Student: A glutamine on a strand sits in the middle of this site, on a HicB family antitoxin from a type II toxin-antitoxin system of Peptoniphilaceae.

The target is: MAISQDVKAYPIYLKKIDGFYAVWNDSIPIATQGKTLEEALYMAKDAIELMAYDAFCNGEKIIDPDENVETEDDYDFKNFVVCDLYRYVRLDNENKVKKNCTIPESLAKAAENRGINFSKVLTYALEKEMEMV

The starting nanobody is: QVQLQESGGGLVQAGGSLRLSCAASGTISRFDSTGWYRQAPGKERELVASINNHGRTLYADSVKGRFTISRDNAKNTVYLQMNSLKPEDTAVYYCAVMEVRPKKKKKFEIYWGQGTQVTVSS

A model of the two together, with the target as the first chain:
Amino acid sequence: MAISQDVKAYPIYLKKIDGFYAVWNDSIPIATQGKTLEEALYMAKDAIELMAYDAFCNGEKIIDPDENVETEDDYDFKNFVVCDLYRYVRLDNENKVKKNCTIPESLAKAAENRGINFSKVLTYALEKEMEMV
Amino acid sequence: QVQLQESGGGLVQAGGSLRLSCAASGTISRFDSTGWYRQAPGKERELVASINNHGRTLYADSVKGRFTISRDNAKNTVYLQMNSLKPEDTAVYYCAVMEVRPKKKKKFEIYWGQGTQVTVSS
Repeated sequence: MAISQDVKAYPIYLKKIDGFYAVWNDSIPIATQGKTLEEALYMAKDAIELMAYDAFCNGEKIIDPDENVETEDDYDFKNFVVCDLYRYVRLDNENKVKKNCTIPESLAKAAENRGINFSKVLTYALEKEMEMV
Repeated sequence: QVQLQESGGGLVQAGGSLRLSCAASGTISRFDSTGWYRQAPGKERELVASINNHGRTLYADSVKGRFTISRDNAKNTVYLQMNSLKPEDTAVYYCAVMEVRPKKKKKFEIYWGQGTQVTVSS
């Protein structure tokens, strides 16, 4: 079952420093760097996507972009990076846990007789409840 | 305030190894990034490697495969393992933290260490 994409453009600020670029966003509090502009943009995208993953894992809302956010810090460029907010959730496919639950016996038997994969059904139901699909 | 202290530099023969440490005296935010930079005489400072609090790393092409950056959160310390050292790796190595502090008017700051000398002899 594929998790829906939640793709948003986030503003970032860049400043050229000797031999690298510093990158930050005040409303999405990330700070990172890159040797080149391309690397700095990639690292900013990655930092925001990791922030989204961290928020997901902690049950927190992902901070939405604010196109009109300003910074009081000196910068050379304002840019936008396109972020896939569920990228790391989709990549996290090796971290599975067991959860014990109770369901009606007749339903369990009927499901078993039809060869239903309980884990797959439960995973999809949870994804739908969390509005990921 | 974050204060940074580099250590682990020194003189080593080509092909040798060194491990640099960058100890921070404050809490580094979970979204901040720590980098190692170097500056050889007469050259501009360049980014060598960086790591964020989620373990994402970046390396300069000249050190890929030879250097490894890592973080020990319990010790609030970032390491640079430098293997297969070459004379062109000779430089002063600096660590820096890129930080955004949400409760300040000037939120973005760069904190630099004082540097540690690495010299690679042939």

Tutor: Numbering runs sequentially along each chain, not by an antibody scheme, making that glutamine Q33. All structures and binding outcomes here are computed, not measured.

Student: With S to D at position 50 and F to H at position 108, does the nanobody hold on as well as before?

Tutor: No, predicted binding is far weaker. Binder S50 in CDR2 rests against target Q33, and F108 in CDR3 against target A22, W24, A31 and D73. The mutant cannot be placed reliably, so contacts cannot say which mutation is responsible.

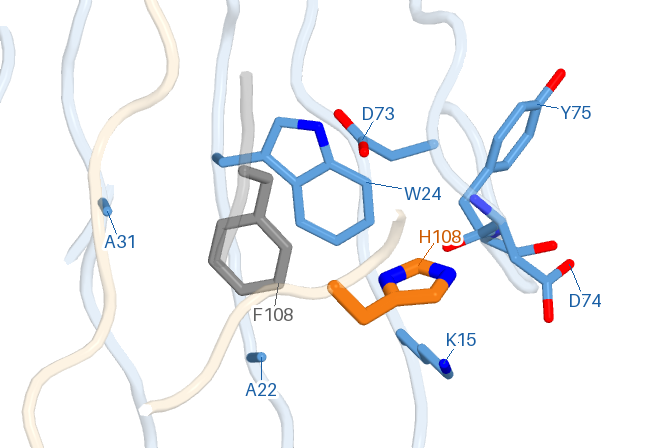
F to H at position 108, overlaid on the earlier pose, with the old side chain gray, the new orange, and target residues including A22, W24 and D73 blue. The close-ups each come from a single predicted structure, whose polar contacts are dashed; the text goes by what most predictions agree on, which may be fewer bonds.

Student: How would you rate L to M at position 58 with K to G at position 107 for affinity?

Tutor: Most likely null, as modelled. In CDR2, M58 keeps target M43 and adds E39 and Y42. In CDR3, G107 trades a backbone hydrogen bond to target D73 for one to D26. The start remains our reference, the best design so far.

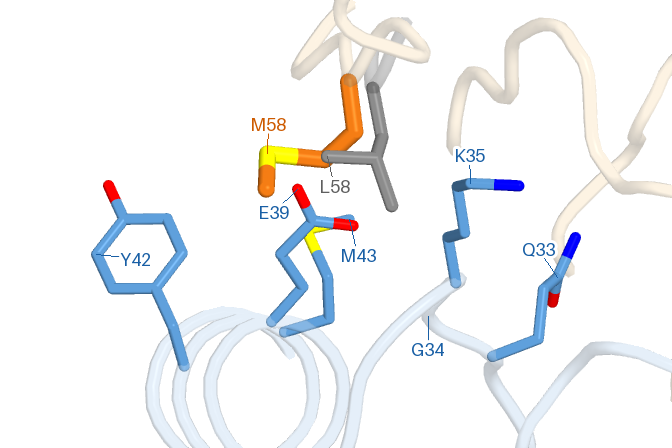
L to M at position 58, beside target E39, Y42 and M43.

Student: How does H to F at position 54 fare against the reference?

Tutor: Far better in prediction, and it becomes the reference. This CDR2 histidine touches target L50, while phenylalanine reaches both L50 and M51. A nonpolar ring probably suits that greasy helical surface. Binder R45 also gains a salt bridge with target D18.

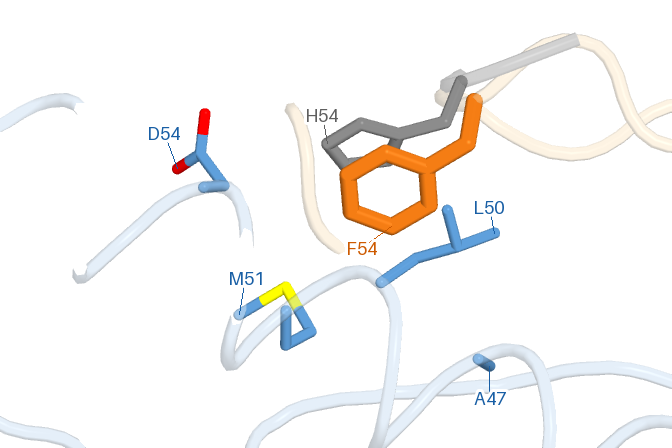
H to F at position 54, beside target L50 and M51.

Student: Does it hold on as well with S to N at position 33 and S to D at position 50?

Tutor: No, it is expected to hold less well. Binder D50 keeps serine's hydrogen bond to target Q33, but N33 in CDR1 loses its own and lies against target A31 and T32. That loss may matter, though the paired mutations prevent assigning blame.

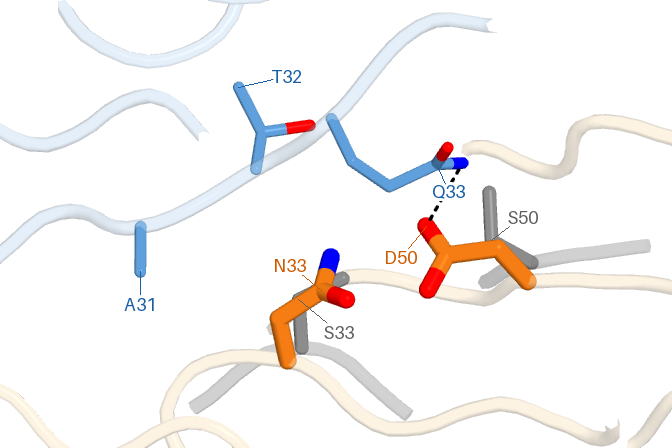
S to N at position 33 and S to D at position 50, with target A31, T32 and Q33.

Student: Is S to F at position 33 positive, negative or null for affinity?

Tutor: Strongly negative, by prediction. The ring presses against target A31, T32 and Q33 but cannot make serine's hydrogen bond to Q33. This spot against the strand seems to need something small and polar.

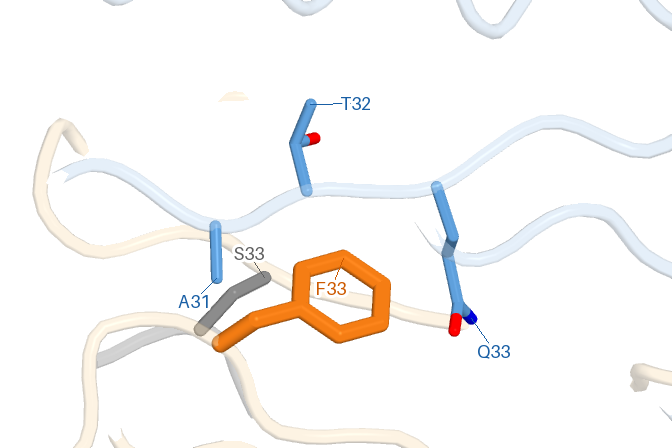
S to F at position 33, beside target A31, T32 and Q33.

Student: How does the mutant with F to Y at position 54 and K to R at position 107 compare?

Tutor: About equally in the model, so the reference stays. Y54 keeps target L50 and M51 and adds D54, suggesting that either ring serves. R107 swaps a salt bridge with target D26 for a hydrogen bond to its backbone.

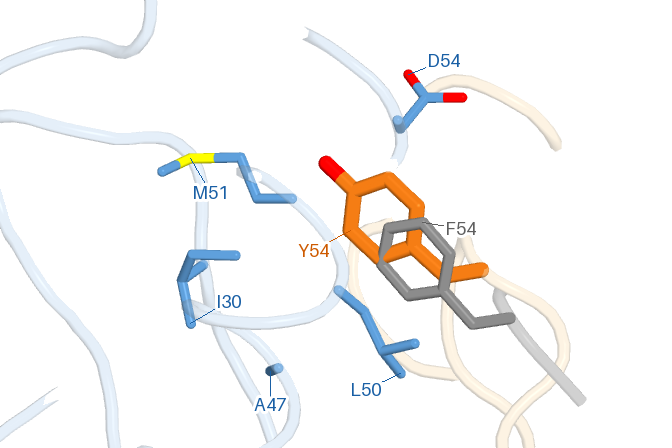
F to Y at position 54, beside target L50, M51 and D54.

Student: Is the hold as good with L to Y at position 58?

Tutor: No, it is predicted to weaken. Tyrosine gains a hydrogen bond to target E39 but gives up M43. Leucine and methionine both touch M43, so that nonpolar contact may be worth more than the new bond.

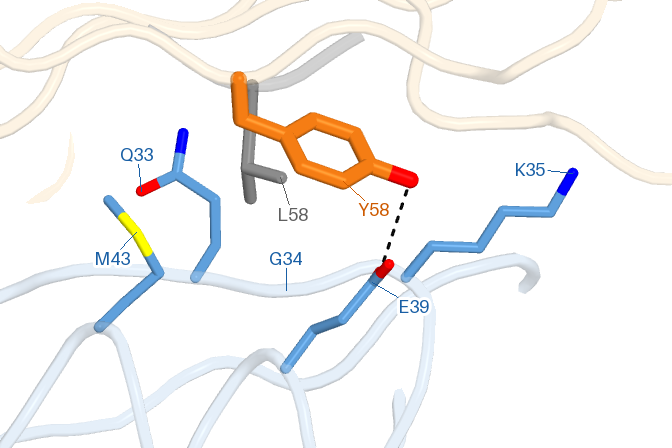
L to Y at position 58, near target E39 and M43.

Student: How would you rate F to G at position 31?

Tutor: Positive for computed affinity, and this mutant becomes the reference. CDR1 loses the ring's contacts with target P29 and M51, but binder G31 and S33 both gain backbone hydrogen bonds to the backbone of target A31. Binder R30 also settles against target M51 and D54. Removing bulk plausibly lets the loop pair with the strand.

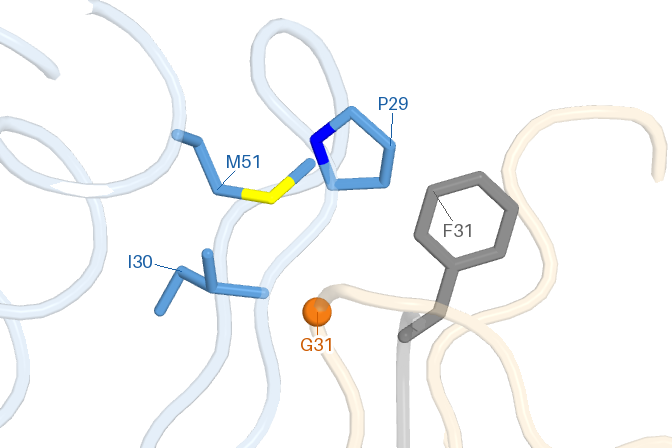
F to G at position 31, near target P29, I30 and M51.

Student: Briefly, how does F to T at position 54 fare?

Tutor: Far worse, as predicted binding goes. In the reference, phenylalanine spans target L50, M51 and D54, whereas threonine reaches only L50. It is probably too short and polar to cover the patch.

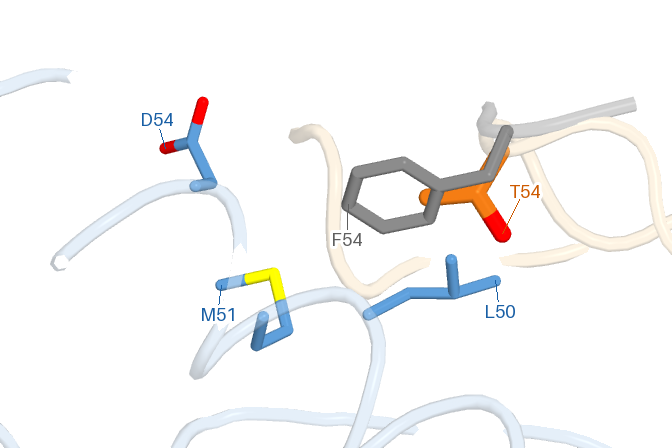
F to T at position 54, near target L50, M51 and D54.

Student: Does the nanobody hold on as well with Y to F at position 59?

Tutor: Yes, about as well in the model, and the reference keeps tyrosine. This CDR2 residue hydrogen bonds to target K35 through its backbone either way, so the hydroxyl appears dispensable.

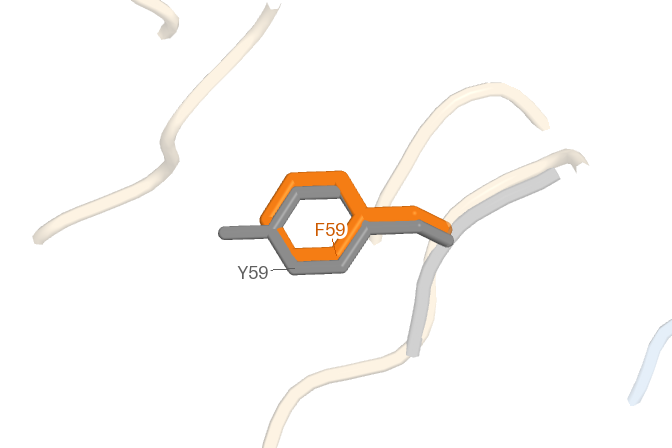
Y to F at position 59, with no target residue close enough to draw.

Student: What is your rating for S to F at position 33 with K to R at position 106?

Tutor: Strongly negative for expected affinity. F33 loses serine's hydrogen bonds to target A31 and Q33, while CDR3 position 106 only grazes the target with either residue. Phenylalanine is the likely cause, since it does similar harm alone.

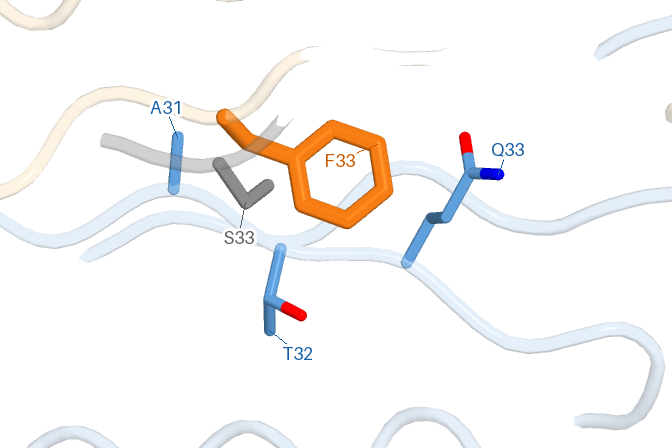
S to F at position 33, with target A31, T32 and Q33.

Student: How does K to P at position 107 compare with the reference?

Tutor: Its predicted binding is about equal, and it is not carried forward. Proline still touches target D26 but loses the salt bridge there and the backbone hydrogen bond to target D73. Those bonds may add little, or new contacts elsewhere in CDR3 may compensate.

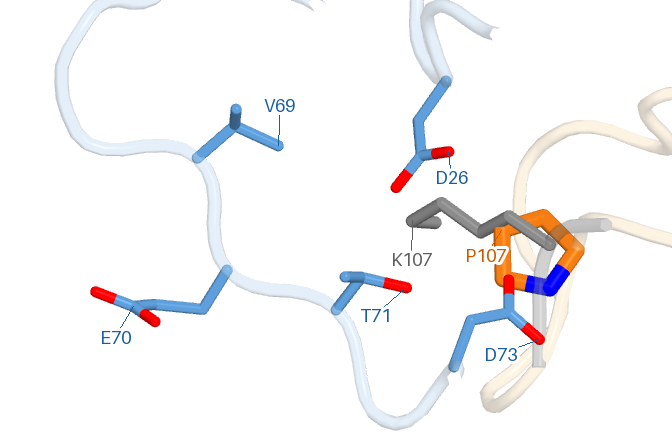
K to P at position 107, near target D26, V69 and D73.

Student: With F to I at position 54, is the hold as good as before?

Tutor: No, the modelled hold is weaker. Isoleucine keeps target L50 and M51 but misses D54. Being nonpolar is apparently not enough, and a broad ring may fit this helix better than a branched chain.

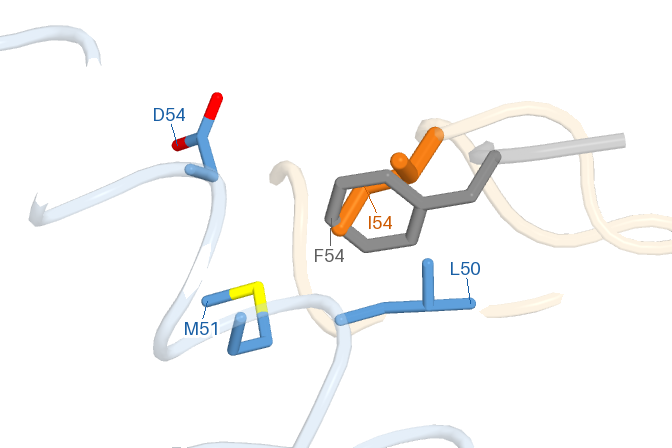
F to I at position 54, near target L50, M51 and D54.

Student: Is R to K at position 30 with E to Q at position 99 positive, negative or null?

Tutor: Positive in prediction, and both mutations enter the reference. In CDR1, K30 keeps target M51 and the salt bridge with D54 but loses the one with E60. CDR3 position 99 only brushes target A31 either way. Removing a negative charge near an acidic target could help, but the contacts do not explain the gain, and neither mutation appears alone.

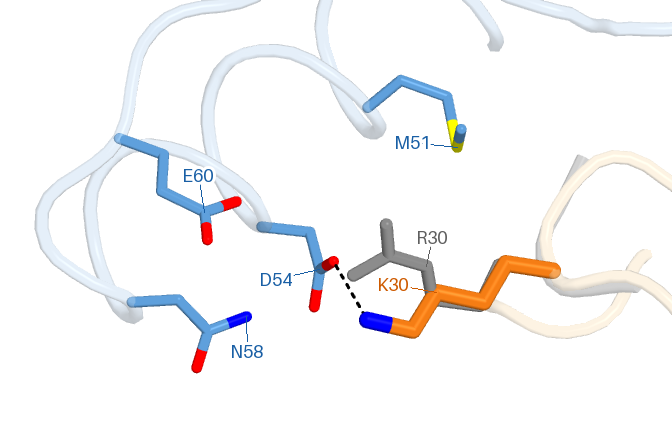
R to K at position 30, near target M51, D54 and E60.

Student: How does D to S at position 32 with M to L at position 98 fare?

Tutor: About equally, as computed, so neither is kept. CDR1 position 32 hardly meets target A31 before or after. In CDR3, L98 retains target A22 and Q33 while losing F20 and A31, with no evident net cost for the pair.

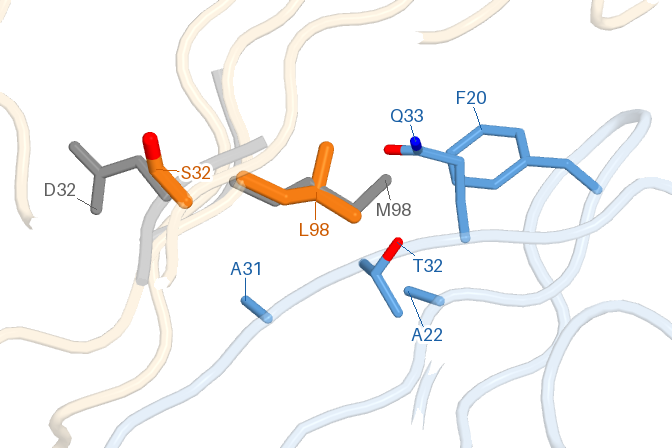
M to L at position 98 and D to S at position 32, near target F20, A22, A31 and Q33.

Student: Which design is best overall?

Tutor: The one carrying K30, G31, F54 and Q99, which is predicted to bind far better than the start, with a confidently modelled interface.

Its sequence is: QVQLQESGGGLVQAGGSLRLSCAASGTISKGDSTGWYRQAPGKERELVASINNFGRTLYADSVKGRFTISRDNAKNTVYLQMNSLKPEDTAVYYCAVMQVRPKKKKKFEIYWGQGTQVTVSS

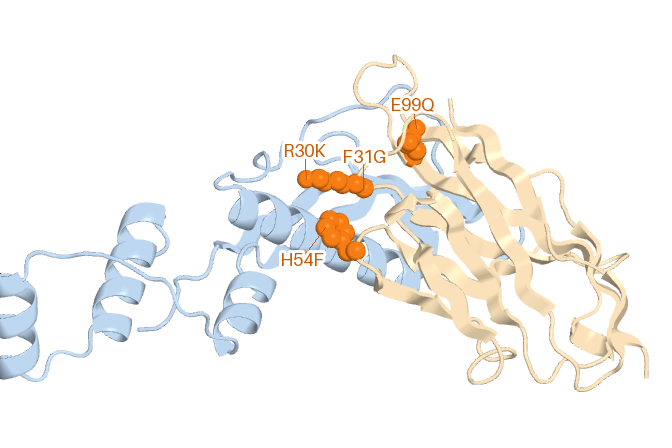
The whole final complex, with the target pale blue, the binder pale orange and side chains that differ from the start as orange spheres.

Student: What does this target want from a binder?

Tutor: The predictions favor F or Y at binder position 54, covering target L50 and M51. Along the target strand, they favor glycine at binder position 31 for backbone pairing with A31, and serine at 33 for hydrogen bonding to Q33. Leucine, or perhaps methionine, suits position 58 against target M43.

Around these, binder K30 and R56 pair with target D54 and D46, binder Y37 and S50 hydrogen bond to target Q33, and binder F108 covers target A22 and W24, though their individual worth is untested. Positions 59 and 107 look tolerant. The predictions argue against bulk at 33, threonine or isoleucine at 54, tyrosine at 58, and aspartate at 50 combined with either histidine at 108 or asparagine at 33.